The target is a PD-(D/E)XK nuclease domain-containing protein from Bacteroidales, possibly just one domain of it. The binder is a nanobody, and numbering runs sequentially along each chain.

Target sequence: EQSEGRVDCIVETPDYVYIFEFKLDGSADEALKQIEEKGYARPYASDRRLIYKIGASFSSQTGTIDDWKVQG

Starting nanobody: QVKLQQSGGGLVQPGGSLRLSCAASESLSRFFAVGWYRQAPGNQRELVATIIVEGITIYADSVKGRFTISRDNAKNTVYLQMNNLEPGDTAVYYCNLKEIDPDVNIIDYWGQGTQVTVSS

Predicted complex (target, then binder):
């Protein structure tokens, strides 16, 4: 998979819906912006659960995640 | 107040194995990410492995295939099984739990640190 900024996973629990977006060599803010721009939360607009959008960035220089941010 | 108690670690020869444990005073279900970081002298603290909600696992490139992260929800404990250890794995290892507070901020909880030394 070479596409940057695609929704990597949506995880549903009894009380929460988590929308994760991971960027390679980007920023957590860029990942969150893409969640908003693409409307990944739209299917859950009437859902009773709390919806959390989580952006993370993986660094090819360090080989690990180096940035995290959450938005409700 | 979340308390983390780490155990395991120590001195091991190259090629050896160690298992690290991190027991939390709270249910692991409170946290959207549970995992391990490490810091060697002169380096930044780096993520080694994490389990994200419902068992999605992410590993640093340097440990893939050698380290396995796991959790036991009944014991509120996170584990790191480290196999085929190399001198480059020498570091202080820190347990980390991440939750989202009511103001939608990430709150990090850190264990006290456990030294792992891989001596030639």
């Amino acid at each position: 998979e070479q596409s940057e900024g695609r929704v990597d996973c949506i995880v549903e629990t009894p009380d929460y819906v988590y929308i994760f977006e991971f960027k390679l060599d980007g920023s957590a803010d860029e990942a969150l912006k893409q969640i908003e721009e693409k409307g990944y939360a739209r299917p859950y607009a009437s859902d009773r659960r709390l919806i959390y959008k989580i952006g993370a960035s993986f660094s090819s220089q360090t080989g690990t995640i180096d940035d995290w941010k959450v938005q409700g | 107040q979340v308390k983390l108690q780490q155990s395991g670690g120590g001195l091991v020869q190259p090629g050896g194995s160690l298992r690290l444990s991190c027991a939390a005073s709270e249910s692991l279900s409170r946290f959207f990410a549970v995992g391990w970081y490490r810091q060697a002298p002169g380096n930044q603290r780096e993520l080694v492995a994490t389990i994200i909600v419902e068992g999605i696992t992410i590993y640093a490139d340097s440990v893939k295939g050698r380290f396995t992260i796991s959790r036991d929800n009944a014991k509120n404990t996170v584990y790191l099984q480290m196999n085929n250890l190399e001198p480059g794995d020498t570091a202080v290892y820190y347990c980390n739990l991440k939750e989202i507070d009511p103001d939608v901020n990430i709150i990090d909880y850190w264990g006290q640190g456990t030294q792992v030394t891989v001596s030639s």

The site is mostly β-strand, with target residues Y18, F20, Y52, I54, W68 and V70 forming a largely hydrophobic surface that all three CDRs approach. The structures and binding effects here are plausible, but they are computed, not measured. Each trial is made on, and compared with, the best design so far, called the template.

## Trial 1: E99R and V104N

In CDR3, E99 has no steady contact, while V104 lies against target Y52, V70 and Q71. With E99R and V104N, the modelled interaction gets weaker. No reliable pose emerges, so the charge reversal and the loss of a hydrophobic side chain are both suspects.

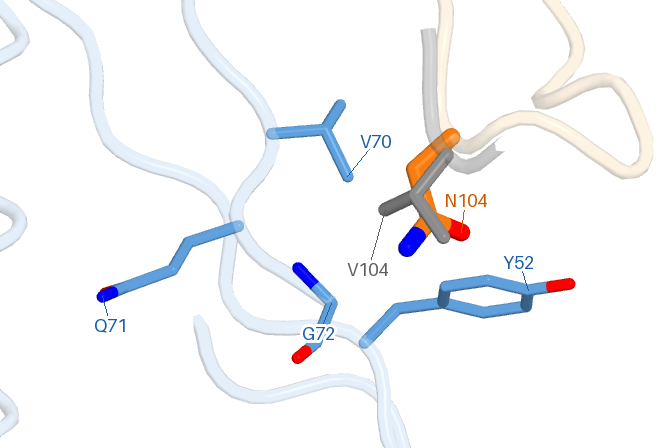
V104N beside target Y52, V70, Q71 and G72, with the old side chain gray, the new one orange and the target blue. These views use one predicted model apiece and draw its polar contacts as dashes; the description keeps to bonds found in a majority of the models.

## Trial 2: F32W and V104F

F32W enlarges a CDR1 ring resting on target I54 and W68, and V104F puts a ring beside target Y52 and V70. The variant is predicted to bind far worse. Its placement is uncertain, and crowding at either position could be responsible.

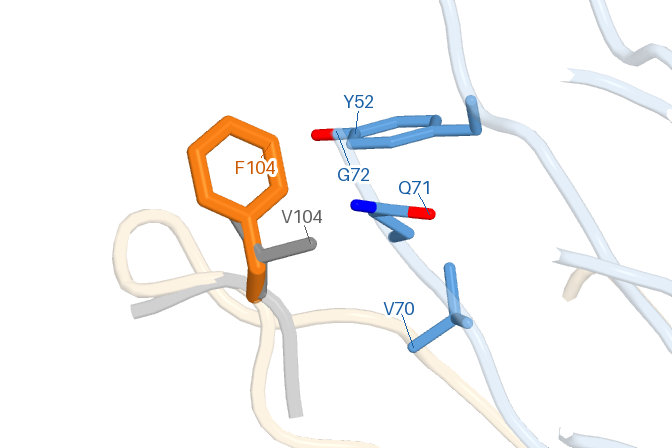
V104F laid onto the earlier pose, near target Y52, V70 and Q71.

## Trial 3: F32L and E54F

F32L removes that same CDR1 ring, while E54F replaces a CDR2 glutamate touching target V11. This pair comes out far behind in the prediction. Without a dependable pose, contacts cannot explain why.

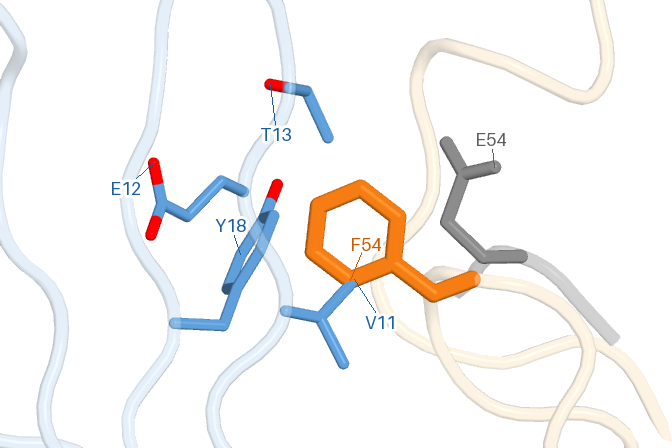
E54F laid onto the earlier pose, near target V11, E12, T13 and Y18.

## Trial 4: I52W and V104L

I52 in CDR2 sits against target F20, F22 and W68, and V104 against target Y52, V70 and Q71. I52W with V104L makes the modelled interaction much weaker. The binder finds no convincing position, perhaps because tryptophan is too bulky for an already occupied spot.

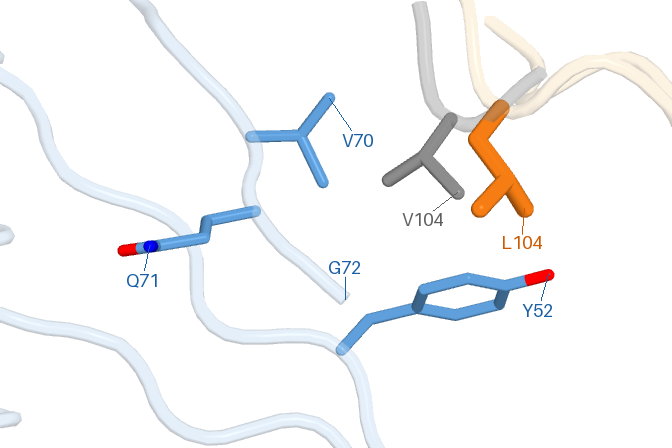
V104L laid onto the earlier pose, near target Y52, V70 and Q71.

## Trial 5: E54S and I100P

E54S shortens the side chain on target V11, and I100P alters a CDR3 residue touching target Y52 and V70. The pair is predicted to bind better and becomes the template.

The pose shifts. S54 only grazes target C9 and V11, P100 keeps isoleucine's partners, and V104 leaves the interface. Binder F32 gains target V70, and A33 gains target W68. Proline may stiffen CDR3, or shedding a charge beside a nonpolar surface may help.

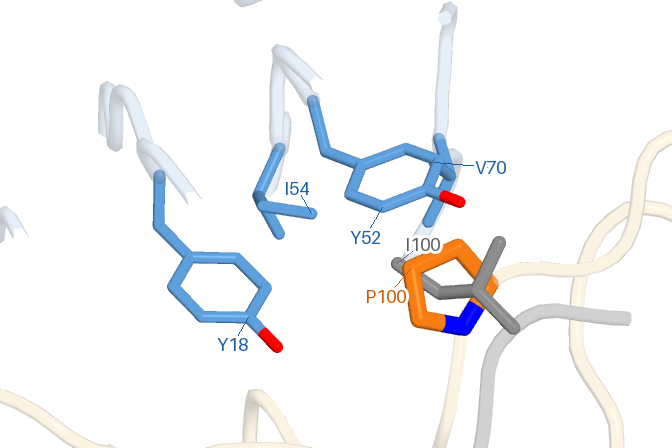
I100P among target Y18, Y52, I54 and V70.

## Trial 6: S29W and P100I

S29 in CDR1 touches target T13 and hydrogen-bonds to Y18 through backbone. S29W comes with P100I, which restores isoleucine beside target Y52 and V70. The modelled interaction gets weaker.

W29 adds no partner. I100 reaches target I54 and V104 returns to the interface, but binder N105 loses its hydrogen bond to the target V70 backbone. Proline may therefore matter for loop shape, though the tryptophan confounds this.

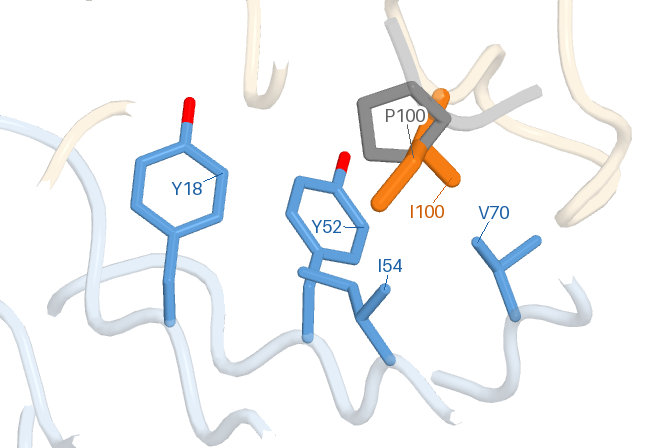
P100I among target Y18, Y52, I54 and V70.

## Trial 7: I56F and I58L

In CDR2, I56 now has no steady partner, and I58 leans on target F58 and I65. I56F with I58L leaves predicted binding essentially unchanged, and the template stays. F56 remains unengaged, while leucine, similar in size and chemistry to isoleucine, keeps the same contacts.

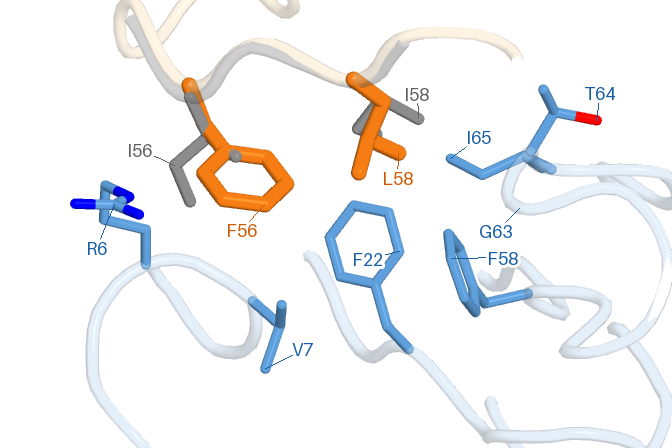
I58L and I56F near target F22, F58, T64 and I65.

## Trial 8: S29Y and Y59F

S29Y puts a phenol ring beside target T13, and Y59F removes a hydroxyl from a CDR2 residue that skims target G63 and T64. The variant comes out ahead in the prediction, and both swaps are carried forward.

Y29 keeps the backbone-mediated bond to target Y18 and extends to P14, while F59 stays peripheral. Binder P102 gains target Y52, and N105 bonds to the target W68 backbone, although some contacts from trial 5 disappear. Aromatic rings pack well against proline, a plausible but unisolated source of the gain.

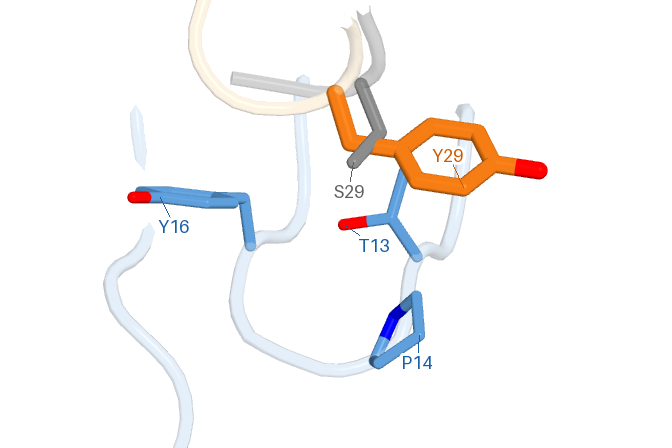
S29Y beside target T13, P14 and Y16.

## Trial 9: Y29R and S54A

Y29R replaces the ring on target T13 and P14, and S54A takes the hydroxyl from a serine just brushing target C9 and V11. Predicted binding is far worse. No trustworthy pose remains to show which swap does the damage.

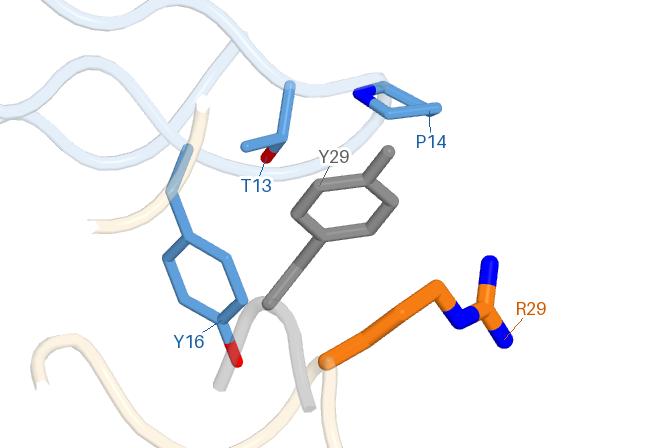
Y29R beside target T13, P14 and Y16.

## Trial 10: R30G and D101Y

R30 in CDR1 lies along target Y16, with a backbone-mediated bond to Y18, while D101 in CDR3 hardly reaches target V70. After R30G and D101Y, the modelled interaction is much weaker.

The binder shifts, with G30 only skimming target V11 and Y101 skimming target Y18. Both R30 contacts go, as does binder Y29's contact with target P14. Glycine's flexibility and missing side chain probably loosen CDR1.

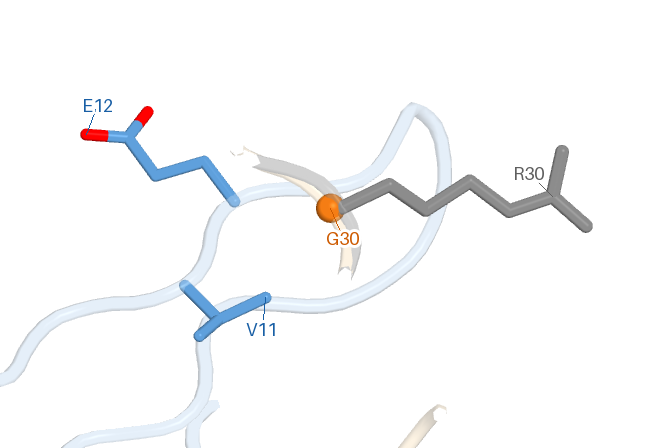
R30G near target V11 and E12, with the old binder laid onto the new pose.

## Trial 11: F32W and S54G

F32 now nestles among target Y18, F20, I54 and W68, and S54 is marginal at target C9 and V11. F32W plus S54G falls far behind in the prediction.

W32 keeps the same partners, G54 only brushes target V11, and binder P102 loses target Y52. Such small changes hardly explain the drop, though tryptophan has now appeared at 32 in two poor variants.

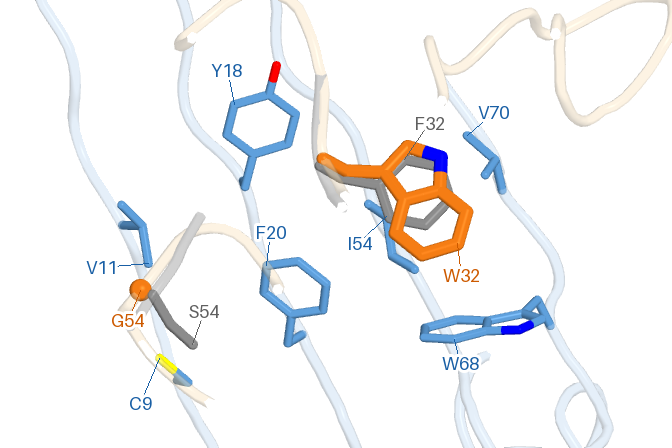
F32W and S54G with target C9, V11, Y18, F20, I54 and W68.

## Trial 12: S54P and N105R

S54P alters the serine near target C9 and V11. N105R replaces a CDR3 asparagine that touches target K69 and hydrogen-bonds to the backbone of W68 and V70. The result is predicted to bind far worse, with no settled pose. Proline could distort CDR2, or arginine could forfeit those bonds and repel K69.

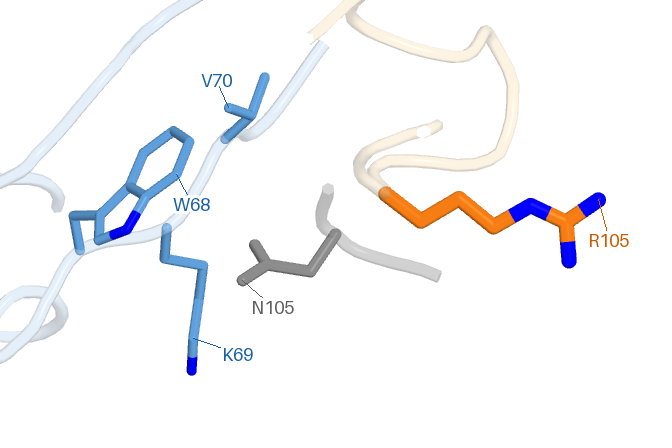
N105R beside target W68, K69 and V70.

## Trial 13: Y29V and V53W

Y29V shrinks the residue on target T13 and P14, while V53W enlarges a CDR2 valine tucked against target V11, Y18 and F20. The modelled interaction weakens sharply. The pose is unresolved, but an indole may not fit where valine did.

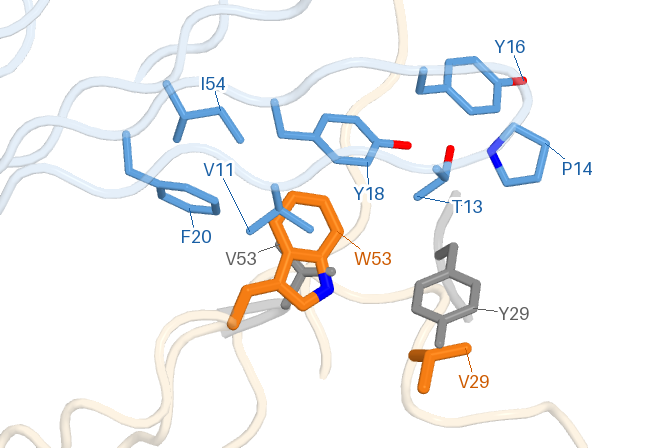
V53W and Y29V near target V11, T13, P14, Y18 and F20.

## Trial 14: N105S and I106D

N105S shortens the asparagine bonded to the target backbone, and I106D puts a charge where isoleucine touches target W68. The pair comes out behind in the prediction.

S105 loses the hydrogen bonds and D106 has no lasting contact. Serine is probably too short, and aspartate a poor partner for an indole face.

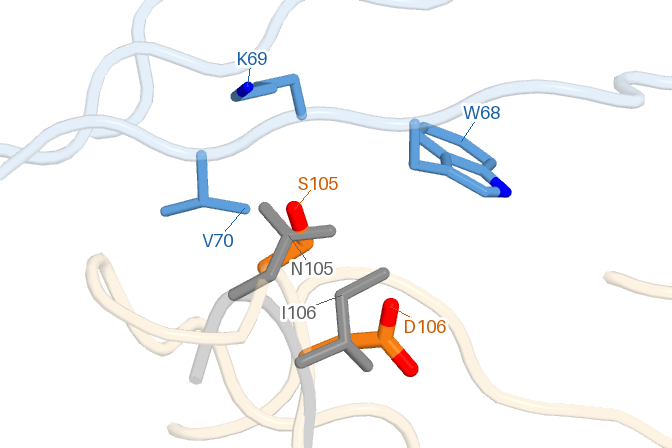
N105S and I106D beside target W68, K69 and V70.

## Trial 15: Y29M and I58Q

Y29M exchanges the ring on target T13 and P14 for a flexible chain, and I58Q makes a residue on target T64 and I65 polar. The variant is predicted to bind worse.

M29 loses target P14, and Q58 retains only target I65. Both positions seem to pack less well.

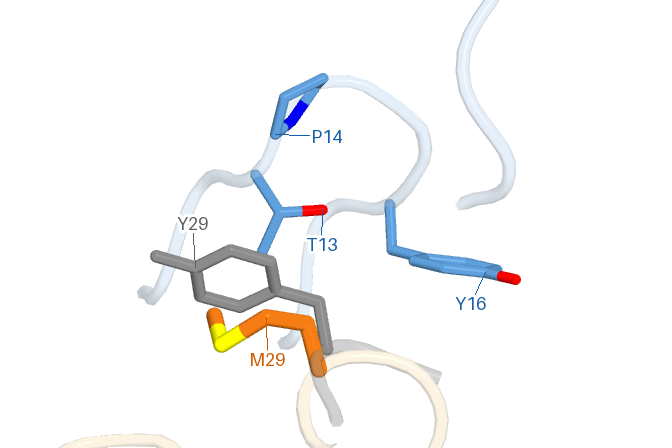
Y29M beside target T13, P14 and Y16.

## Trial 16: Y29H and F32V

Y29H offers target T13 and P14 a smaller ring, and F32V trims the residue among target Y18, F20, I54 and W68. The modelled interaction gets stronger, making this the template.

H29 preserves tyrosine's contacts. V32 gives up only target Y18, and binder A33 and K98 now reach target W68, although I52 loses it and N105 loses its bond to that residue's backbone. Valine may let neighbouring residues settle closer. Smaller is not automatically better, since leucine at 32 belonged to a poor variant.

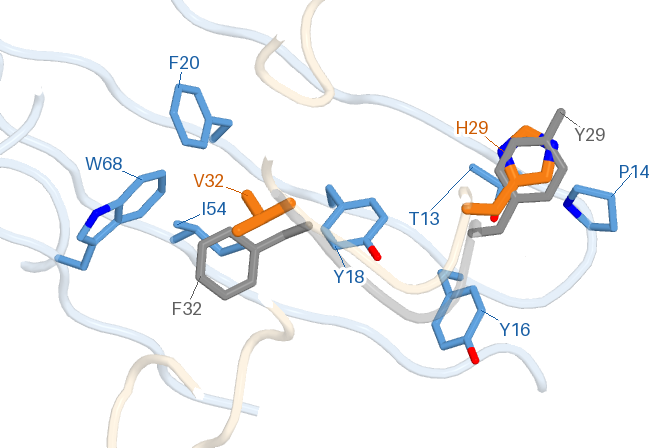
F32V and Y29H with target T13, P14, Y18, F20, I54 and W68.

## Trial 17: I52V and K98E

I52V shortens a contact with target F20 and I65, and K98E reverses a CDR3 charge lying on target W68. Predicted binding gets worse.

V52 no longer reaches target I65, and E98 scarcely meets W68, which binder A33 and N105 also lose. Lysine's long, cationic side chain likely suits the indole better.

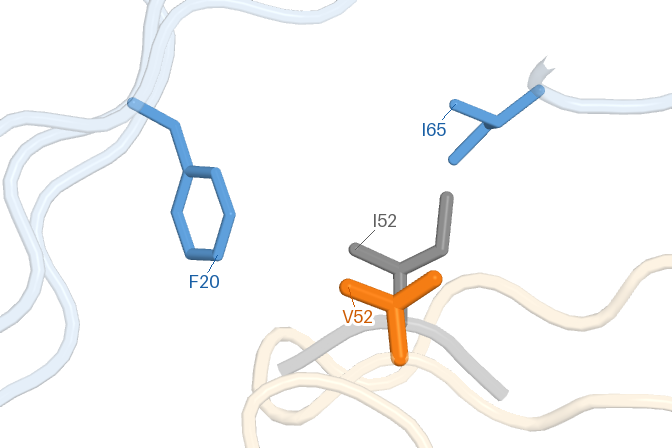
I52V beside target F20 and I65.

## Trial 18: I58M and P102A

I58M changes the residue on target F58 and I65, and P102A removes a CDR3 ring from target Y52. This design comes out behind in the prediction.

M58 adds target T64, but A102 leaves Y52, and binder K98 and N105 lose their packing on target W68. Losing proline may relax CDR3.

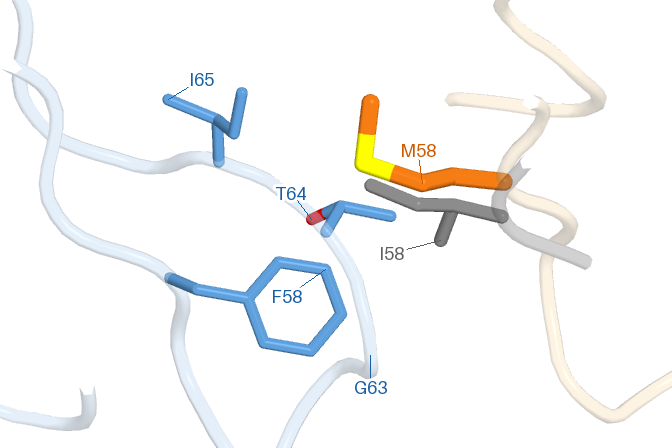
I58M among target F58, G63, T64 and I65.

## What this target wants

The best design is that of trial 16, carrying S29H, F32V, E54S, Y59F and I100P. It is predicted to bind far better than the start, with a moderately confident interface.

Final nanobody: QVKLQQSGGGLVQPGGSLRLSCAASESLHRFVAVGWYRQAPGNQRELVATIIVSGITIFADSVKGRFTISRDNAKNTVYLQMNNLEPGDTAVYYCNLKEPDPDVNIIDYWGQGTQVTVSS

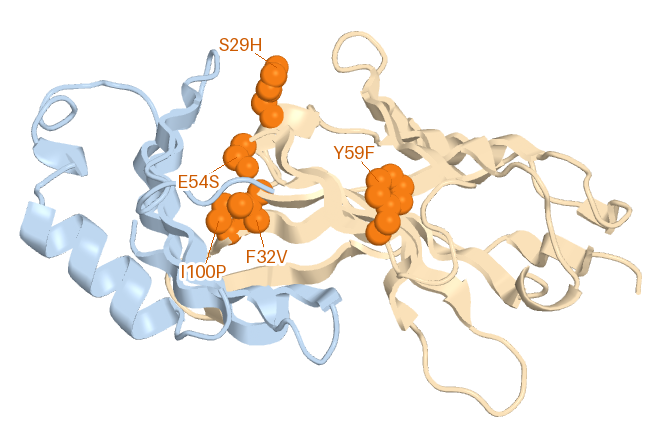
The final complex, with the target pale blue, the binder pale orange and the changed side chains as orange spheres.

Because swaps came in pairs, individual preferences are inferences. In CDR1, the predictions favor histidine or tyrosine at 29 against target T13 and P14, R30 along target Y16, and backbone-mediated bonds from 29–31 to target Y18. They favor compact aliphatic residues on the hydrophobic face: binder V32 on target F20, I54 and W68, I52 on F20 and I65, V53 on V11 and Y18, and isoleucine or leucine at 58 on F58 and I65. Serine is the best-supported choice at binder 54, despite its slight contact.

In CDR3, the predictions favor prolines at 100 and 102 against target Y52, K98 and I106 on target W68, and N105 bonding to the target V70 backbone. They disfavor tryptophan at binder 32, 52 or 53, acidic residues facing target W68, and glycine at binder 30 or 54.